The target is a phasin domain-containing protein from Fusarium, or possibly one domain of it.

Target sequence: MASSNKSNRAASTARDFNNTLSSIPAFEAMRFTANYARIAQAELQNCVYQELMVAVKEAANLLPDTFDEWPAEAEEINTRMEEKLKDFDKLAGGFKKFVENARVAAKSQR

Starting nanobody, numbered sequentially along the chain: QVQLQESGGGLVQAGGSLRLSCTTSGLPISNYAASWFRQAPGEEREFVGAISANGGSTDYADSVKGRFTISRDNAKNTFYLQMNSLKTEDTAVYYCAAFNNFFDPGIVFEVYWGQGTQVTVSS

Predicted structure:
């Protein structure tokens, strides 16, 4: 963070991005992934939980390592899953973060 | 079927040490990252720390950093949590968790959990 902000800066630059998945620390990815999955497994009906697990893999495989916005195909998956998560306060709005962290966590196992 | 089983919990006085084990069956653990979580009565399950699949990287919650150490012995299919300088606030059920690499073809993303082992730290 910070000082690489150096800068408020250049990047006029820096306003957006890219998002770079490999810059997410592996331990934060593992922490978020395990915790989100635990909550999902405890709160969602099993069929929705299984659908979530399939969707995470599907969306993760569509993301490049760096991006400004999620690709449209992956965004459709997010929209579909968020509709099923919206009534669960600890899960709602978290699908994209779950996909990104799960992808980082899975790759760190190689 | 992959199963995780924690052991090594028990009663210990504050300031003491305890070592938890998490043994897996059904698959070798060398391809899994592992985490430890804990849950005190009436509270949400809290992240304690994690270790990467190759064992080269670990990280810990601030509340345990410097006192707890995670390690793994892939030949024994076991993860460990060494807990030193224990405090009454460390009293909880401790759970291990592991997840697979779902990028491999034919693999479905799964997170595996143990059943938990009680750690009680008395003053």
């Amino acid at each position: 963070m910070a000082s690489s902000n150096k800068s408020n800066r250049a990047a006029s630059t820096a306003r957006d991005f890219n998002n770079t998945l490999s810059s997410i620390p592996a331990f934060e990815a593992m922490r978020f992934t395990a915790n989100y999955a635990r909550i999902a497994q405890a709160e969602l009906q099993n069929c929705v939980y299984q659908e979530l697990m399939v969707a995470v893999k599907e969306a993760a495989n569509l993301l490049p390592d760096t991006f400004d916005e999620w690709p449209a195909e992956a965004e459709e998956i997010n929209t579909r899953m968020e509709e099923k998560l919206k009534d669960f306060d600890k899960l709602a709005g978290g699908f994209k973060k779950f996909v990104e962290n799960a992808r980082v966590a899975a790759k760190s196992q190689r | 079927q992959v199963q995780l089983q924690e052991s090594g919990g028990g009663l210990v006085q504050a300031g003491g040490s305890l070592r938890l084990s998490c043994t897996t069956s059904g698959l070798p653990i060398s391809n899994y990252a592992a985490s430890w979580f804990r849950q005190a009565p009436g509270e949400e399950r809290e992240f304690v720390g994690a270790i990467s699949a190759n064992g080269g990287s670990t990280d810990y919650a601030d509340s345990v950093k410097g006192r707890f150490t995670i390690s793994r012995d892939n030949a024994k299919n076991t993860f460990y949590l060494q807990m030193n300088s224990l405090k009454t606030e460390d009293t909880a059920v401790y759970y291990c968790a592991a997840f697979n690499n779902f990028f491999d073809p034919g693999i479905v993303f799964e997170v595996y959990w143990g059943q938990g082992t009680q750690v009680t730290v008395s003053s």

All structures and effects on binding described here are computational predictions rather than measurements.

The first round introduces A33F/N101F/P105G, which outperforms the starting nanobody in silico and becomes the baseline. The binder adopts a different pose. Its CDR3 residue Asn101 only grazes the target, whereas Phe101 lies against target Thr33, Phe98, Asn101, Ala102 and Ala105. In CDR1, Phe33 keeps the contact with target Met30, while binder Gly105 hardly engages. Burying a ring against the target's helices plausibly drives the gain, although the edits are not separated here.

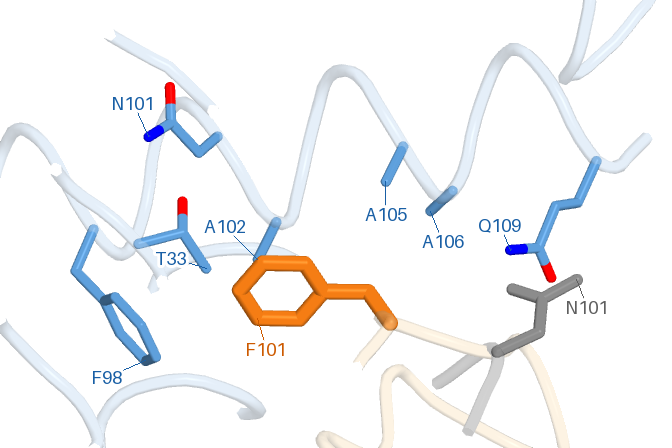
N101F, with the old side chain in gray, the new one in orange, and target residues including Thr33, Phe98 and Ala102 in blue. In every panel, a dashed line is a polar contact in that particular model; the description keeps to bonds found in a majority of the models.

F99M/V111I scores below the baseline and is dropped. Binder Met99 trades target Thr33 and Ala34 for Met30, and binder Ile111 reaches Ala34. As the pose shifts, framework Phe37 and Arg45 lose contacts with target Arg38, losses that the new packing may not offset.

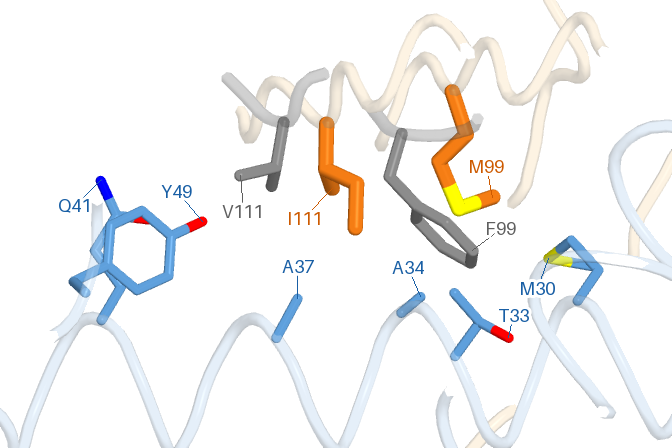
F99M/V111I beside target Met30, Thr33, Ala34 and Ala37.

The next round, I51R/F101W/I107Y, is strongly disfavored by the calculation. Binder Trp101 loses target Phe98, Asn101 and Ala105, along with a backbone hydrogen bond to Gln109. Where binder Ile107 rests on target Ala60, Ala102 and Ala106, tyrosine merely brushes Lys57. The larger rings may fit this alanine-rich surface poorly, and Arg51 in CDR2 finds no lasting partner.

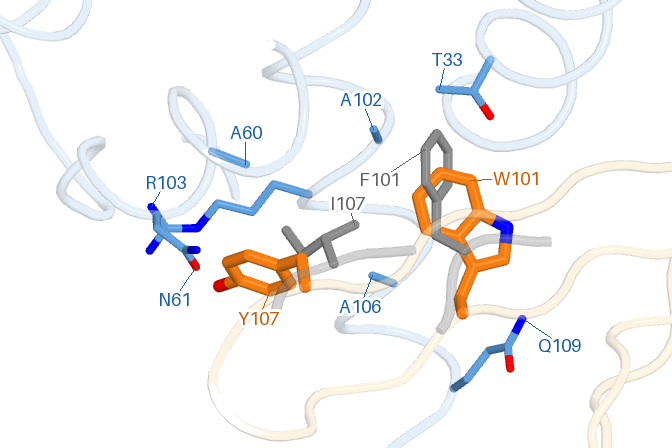
F101W/I107Y with target Thr33, Ala60, Ala102 and Ala106.

S35F/S52R/I107L is predicted to be deleterious. Binder Phe35 and Arg52 gain packing against target Met30 and Phe27, respectively, but binder Leu107 leaves the alanine patch for target Val56 and Lys57. Since leucine and isoleucine are similarly hydrophobic, the move suggests that side-chain branching matters, though the other edits could also displace the loop.

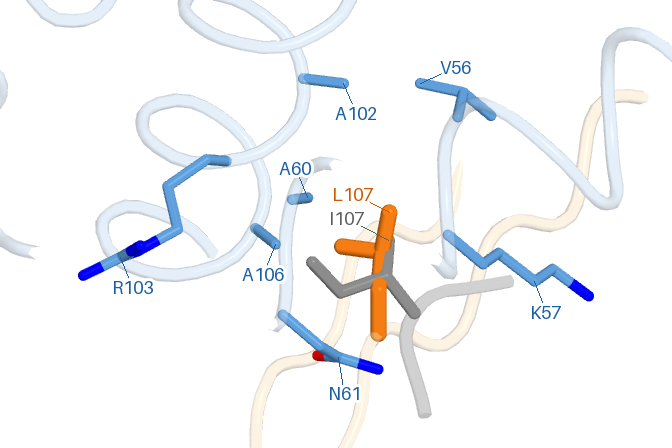
I107L among target Val56, Lys57, Ala60, Ala102 and Ala106.

With D59Y/F102W/F109R, the design falls far below the baseline in silico. Binder Asp59 gives up its salt bridge to target Arg31, and Tyr59 meets target Ala26, Ala29 and Met30 in a different pose. Binder Arg109 abandons the largely nonpolar site that phenylalanine occupies between target Thr33, Ala37, Met53 and Phe98, probably because burying a charge there is costly. Binder Trp102 makes no stable contact.

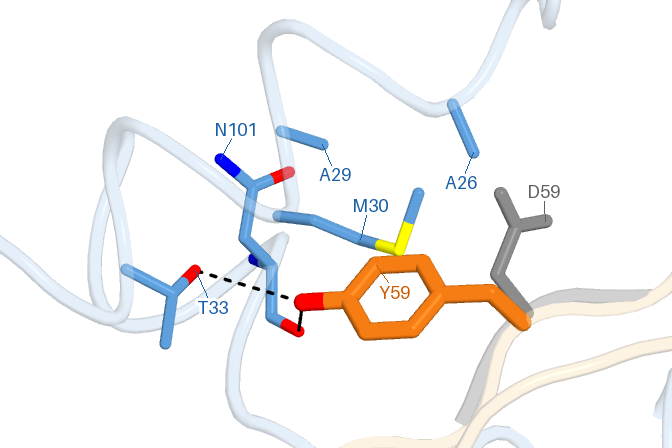
D59Y near target Ala26, Ala29, Met30 and Thr33, with the old binder superimposed on the new pose.

I107A/F109Y is expected to hurt binding severely. The variant cannot be placed reliably on the target, so its contacts are unknown. Alanine removes most of the side chain covering the target's alanine patch, and tyrosine brings a hydroxyl to the site around target Met53 and Phe98. Either could be responsible.

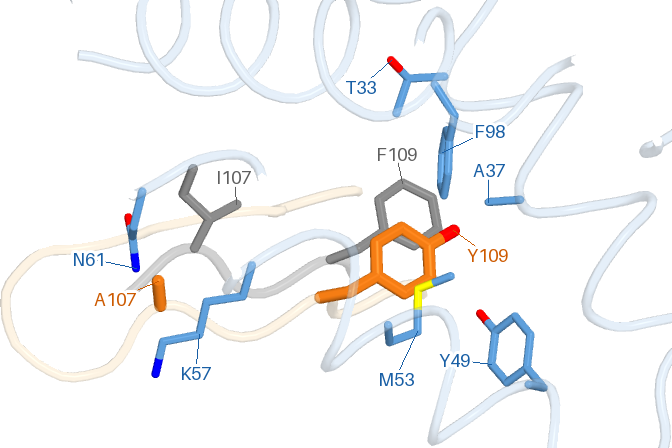
I107A/F109Y with target Thr33, Ala37, Met53, Lys57 and Phe98.

The calculation heavily disfavors G56D/S57E/F101M, again yielding no dependable pose. The replaced CDR2 residues have little contact in the baseline, which makes loss of the binder's Phe101 ring the likelier cause, although the added negative charges may contribute.

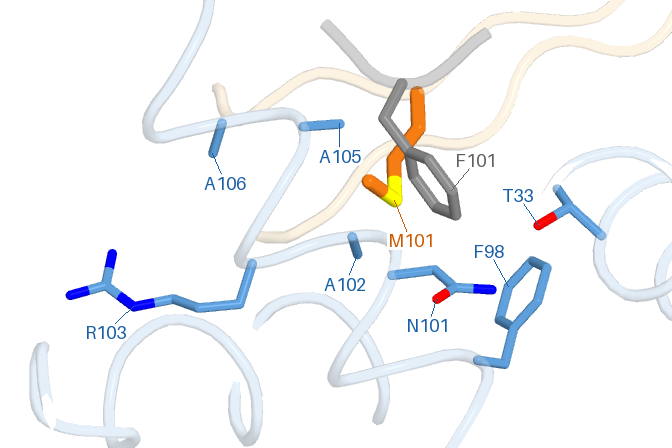
F101M superimposed on the earlier pose, near target Thr33, Phe98, Ala102 and Ala105.

F33I/G56N/I107L underperforms in silico. Binder Ile33 keeps target Met30 and adds Gln109, while binder Asn56 stays off the interface. Binder Leu107 retains target Ala102 and gains Lys57 and a backbone hydrogen bond to Asn61, but loses Ala60 and Ala106. Framework Phe37 also loses its packing. Both leucine variants thus cover the alanine patch less fully than isoleucine does.

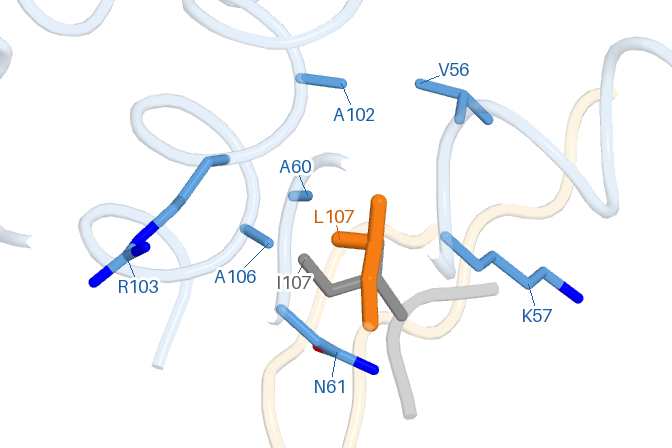
I107L beside target Lys57, Ala60, Asn61 and Ala102.

A53P/V111I is predicted to be beneficial, and both edits enter the baseline. Binder Val111 only skims target Gln41 and Tyr49, whereas the longer isoleucine settles against Ala37. Pro53 has no steady contact but might stiffen CDR2. Because V111I also appears in a disfavored pair, its value may depend on the accompanying edits.

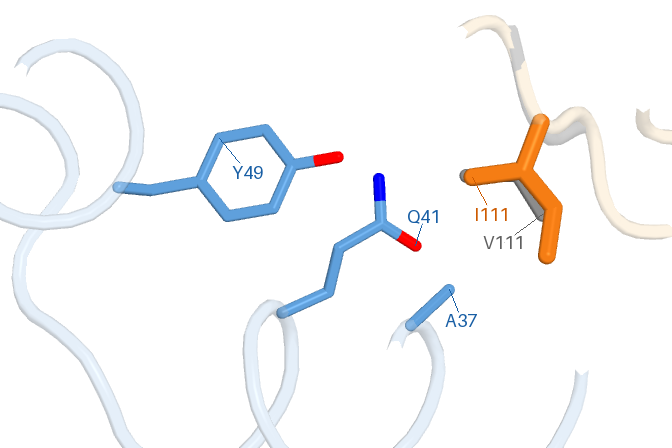
V111I with target Ala37, Gln41 and Tyr49.

The double reversion F33A/F101N scores far below this baseline. Binder Ala33 still touches target Met30, and binder Asn101 preserves the backbone hydrogen bond to target Gln109, but the ring's contacts with target Thr33, Phe98 and Ala102 disappear. This suggests that one or both phenylalanines supply packing that the hydrogen bond cannot replace.

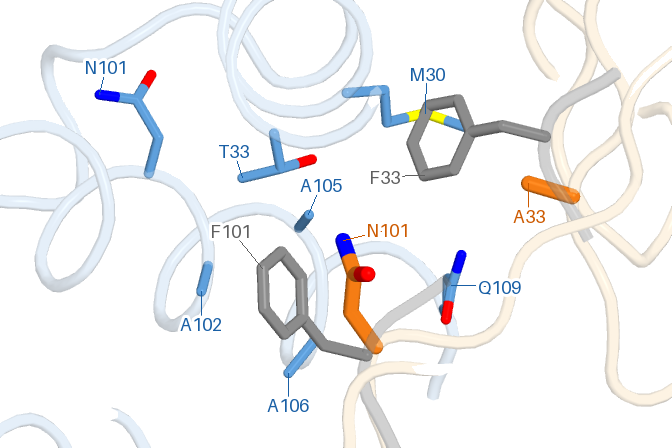
F33A/F101N near target Met30, Thr33, Ala102 and Gln109.

For N100Y/F101Y, the predicted effect is strongly deleterious. Binder Tyr100 remains peripheral. Binder Tyr101 forms a hydrogen bond to target Thr33 but leaves Phe98, Asn101 and Ala102, and framework Phe37 loses its packing as the pose shifts. Satisfying the hydroxyl may draw the ring away from a better position.

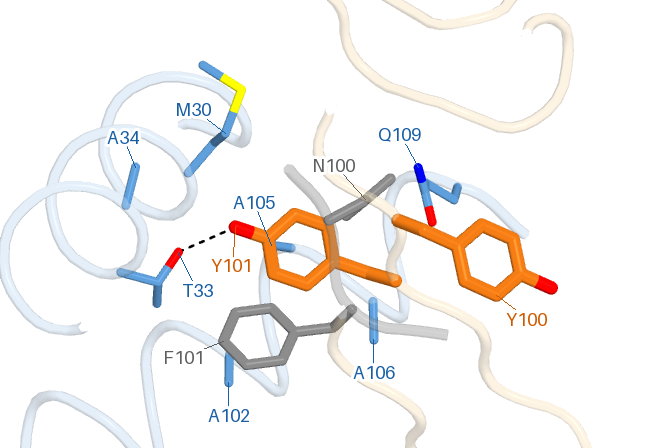
N100Y/F101Y with target Met30, Thr33, Ala105 and Gln109.

S52F/G105V underperforms by a wide margin in silico. Unlike the small serine, binder Phe52 lies against target Asn18, Leu21 and Met30, while binder Val105 still only brushes target Lys57. Binder Phe101 loses its backbone hydrogen bond to target Gln109. The new ring may pull the binder out of register, or valine may restrict a loop shape that glycine allows.

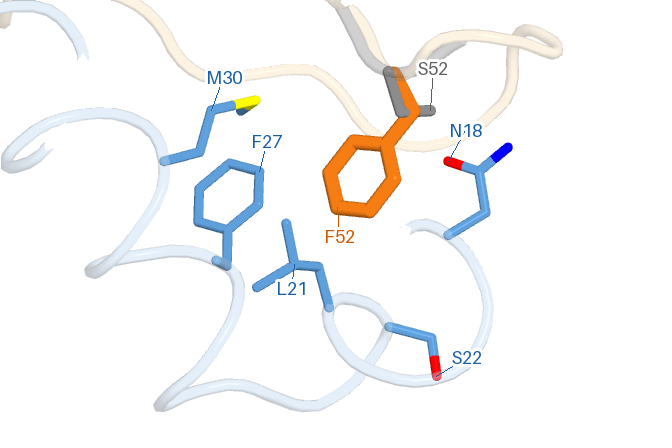
S52F near target Asn18, Leu21 and Met30, with the old binder superimposed on the new pose.

N54S/F99M/G106R is favored by the calculation and becomes the baseline. Binder Met99 keeps target Thr33 and Ala34, which it loses in the F99M/V111I round, and adds Met30. Its flexible chain may follow this helix well when the surrounding loop permits. Binder Ser54 and Arg106 make little or no contact. In the shifted pose, binder Phe33 gains target Phe27 and Gln109, and binder Asn31 forms a backbone hydrogen bond to Gln109. Framework Phe37 and Arg45 again lose contacts with target Arg38, so those appear dispensable.

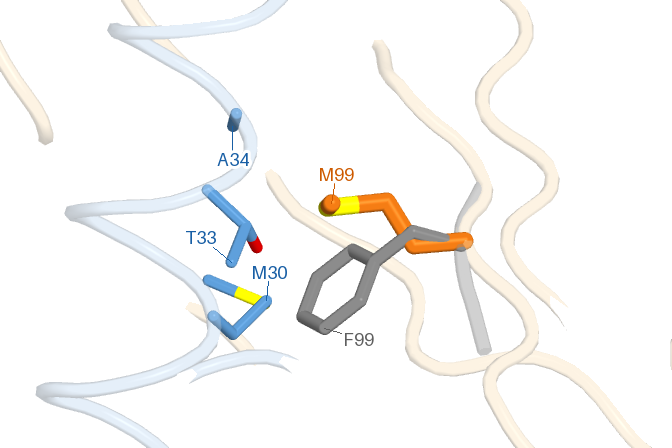
F99M against target Met30, Thr33 and Ala34, with the old binder superimposed on the new pose.

M99F/F101G is expected to hurt greatly. Binder Phe99 still reaches target Met30 and Thr33. Binder Gly101, however, retains only the backbone hydrogen bond to target Gln109, losing the ring's packing on Met30, Thr33, Ala102, Ala105, Ala106 and Gln109. The missing side chain is the likelier explanation.

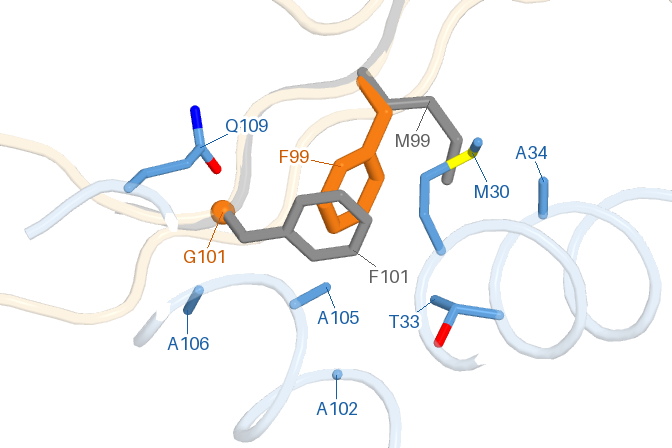
M99F/F101G with target Met30, Thr33, Ala102, Ala105 and Gln109.

In the following round, F33L/D59E scores below the baseline. Binder Leu33 holds target Met30 but not Phe27 or Gln109, and binder Glu59 lacks the salt bridge that aspartate makes to target Arg31. Hydrophobicity and charge are conserved, so shape and reach seem to matter at one or both positions.

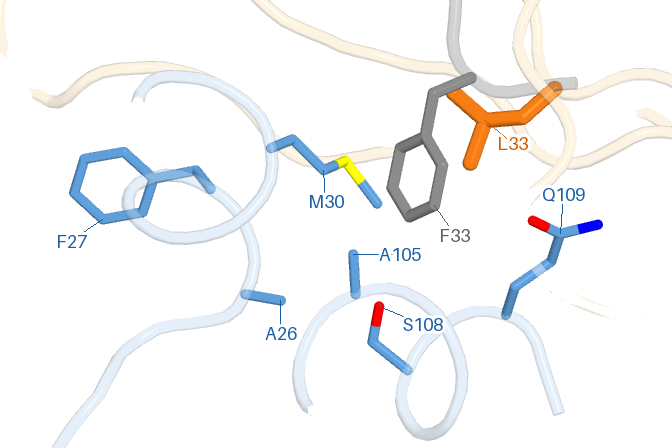
F33L beside target Phe27, Met30 and Gln109.

A34L/D104G is expected to help and is carried forward. Neither binder position contacts the target steadily before or after the edits. Elsewhere, binder Pro53 gains target Gln109, while binder Ser35 and Phe47 lose target Met30. These contacts do not explain the gain.

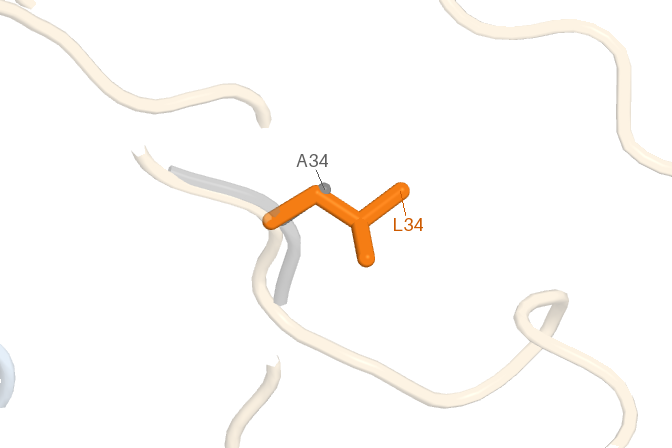
A34L, with no target residue close enough to be drawn.

F102E/I107W/F109E is strongly disfavored by the calculation. Binder Glu102 keeps target Arg110 but loses Ala106 and Gln109. Binder Glu109 retains only target Met53 from a site that also includes Thr33, Ala37, Val56 and Phe98, and framework Glu44 loses its salt bridges. Binder Trp107 still covers the alanine patch, so exchanging the rings for carboxylates is the more probable cause.

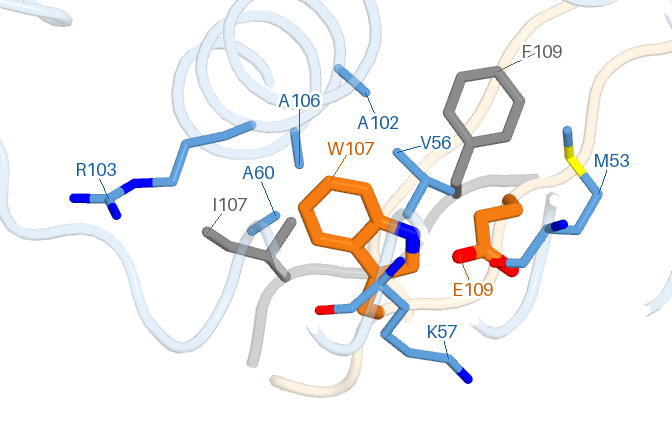
I107W/F109E among target Met53, Val56, Ala60, Ala102 and Ala106.

The best design overall is the baseline established by A34L/D104G. It carries A33F/A34L/A53P/N54S/F99M/N101F/D104G/P105G/G106R/V111I, scores far above the starting nanobody and has a confidently predicted interface.

Final sequence: QVQLQESGGGLVQAGGSLRLSCTTSGLPISNYFLSWFRQAPGEEREFVGAISPSGGSTDYADSVKGRFTISRDNAKNTFYLQMNSLKTEDTAVYYCAAMNFFFGGRIVFEIYWGQGTQVTVSS

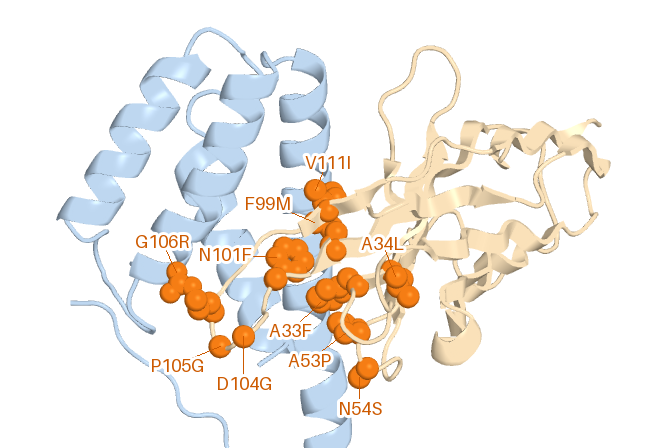
The final complex, with the target in pale blue, the binder in pale orange and side chains that differ from the start as orange spheres.

The predictions favor a binder that covers this target's helices with closely fitting hydrophobic side chains, chiefly from CDR3. Binder Phe101 spans target Met30, Thr33 and the helix face from Ala102 to Gln109. Binder Ile107 sits against target Ala60 and Ala106, and binder Phe109 fills the site around target Met53, Val56 and Phe98. Flexible Met99 and branched Ile111 extend the binder's coverage from target Met30 to Ala37, while the CDR1 ring of Phe33 meets target Phe27 and Met30. The favored salt bridges flank this core, joining binder Asp59 to target Arg31 and binder Glu44 to target Arg38 and Lys90.

The calculation disfavors designs that replace binder Phe101, even with another aromatic residue, change the size or branching of Ile107, put a charge or hydroxyl at position 109, or give up Phe33 or Asp59. Large side chains at binder position 52 add contacts but also occur only in disfavored designs. Because every round combines edits, each of these preferences is an inference from recurring patterns.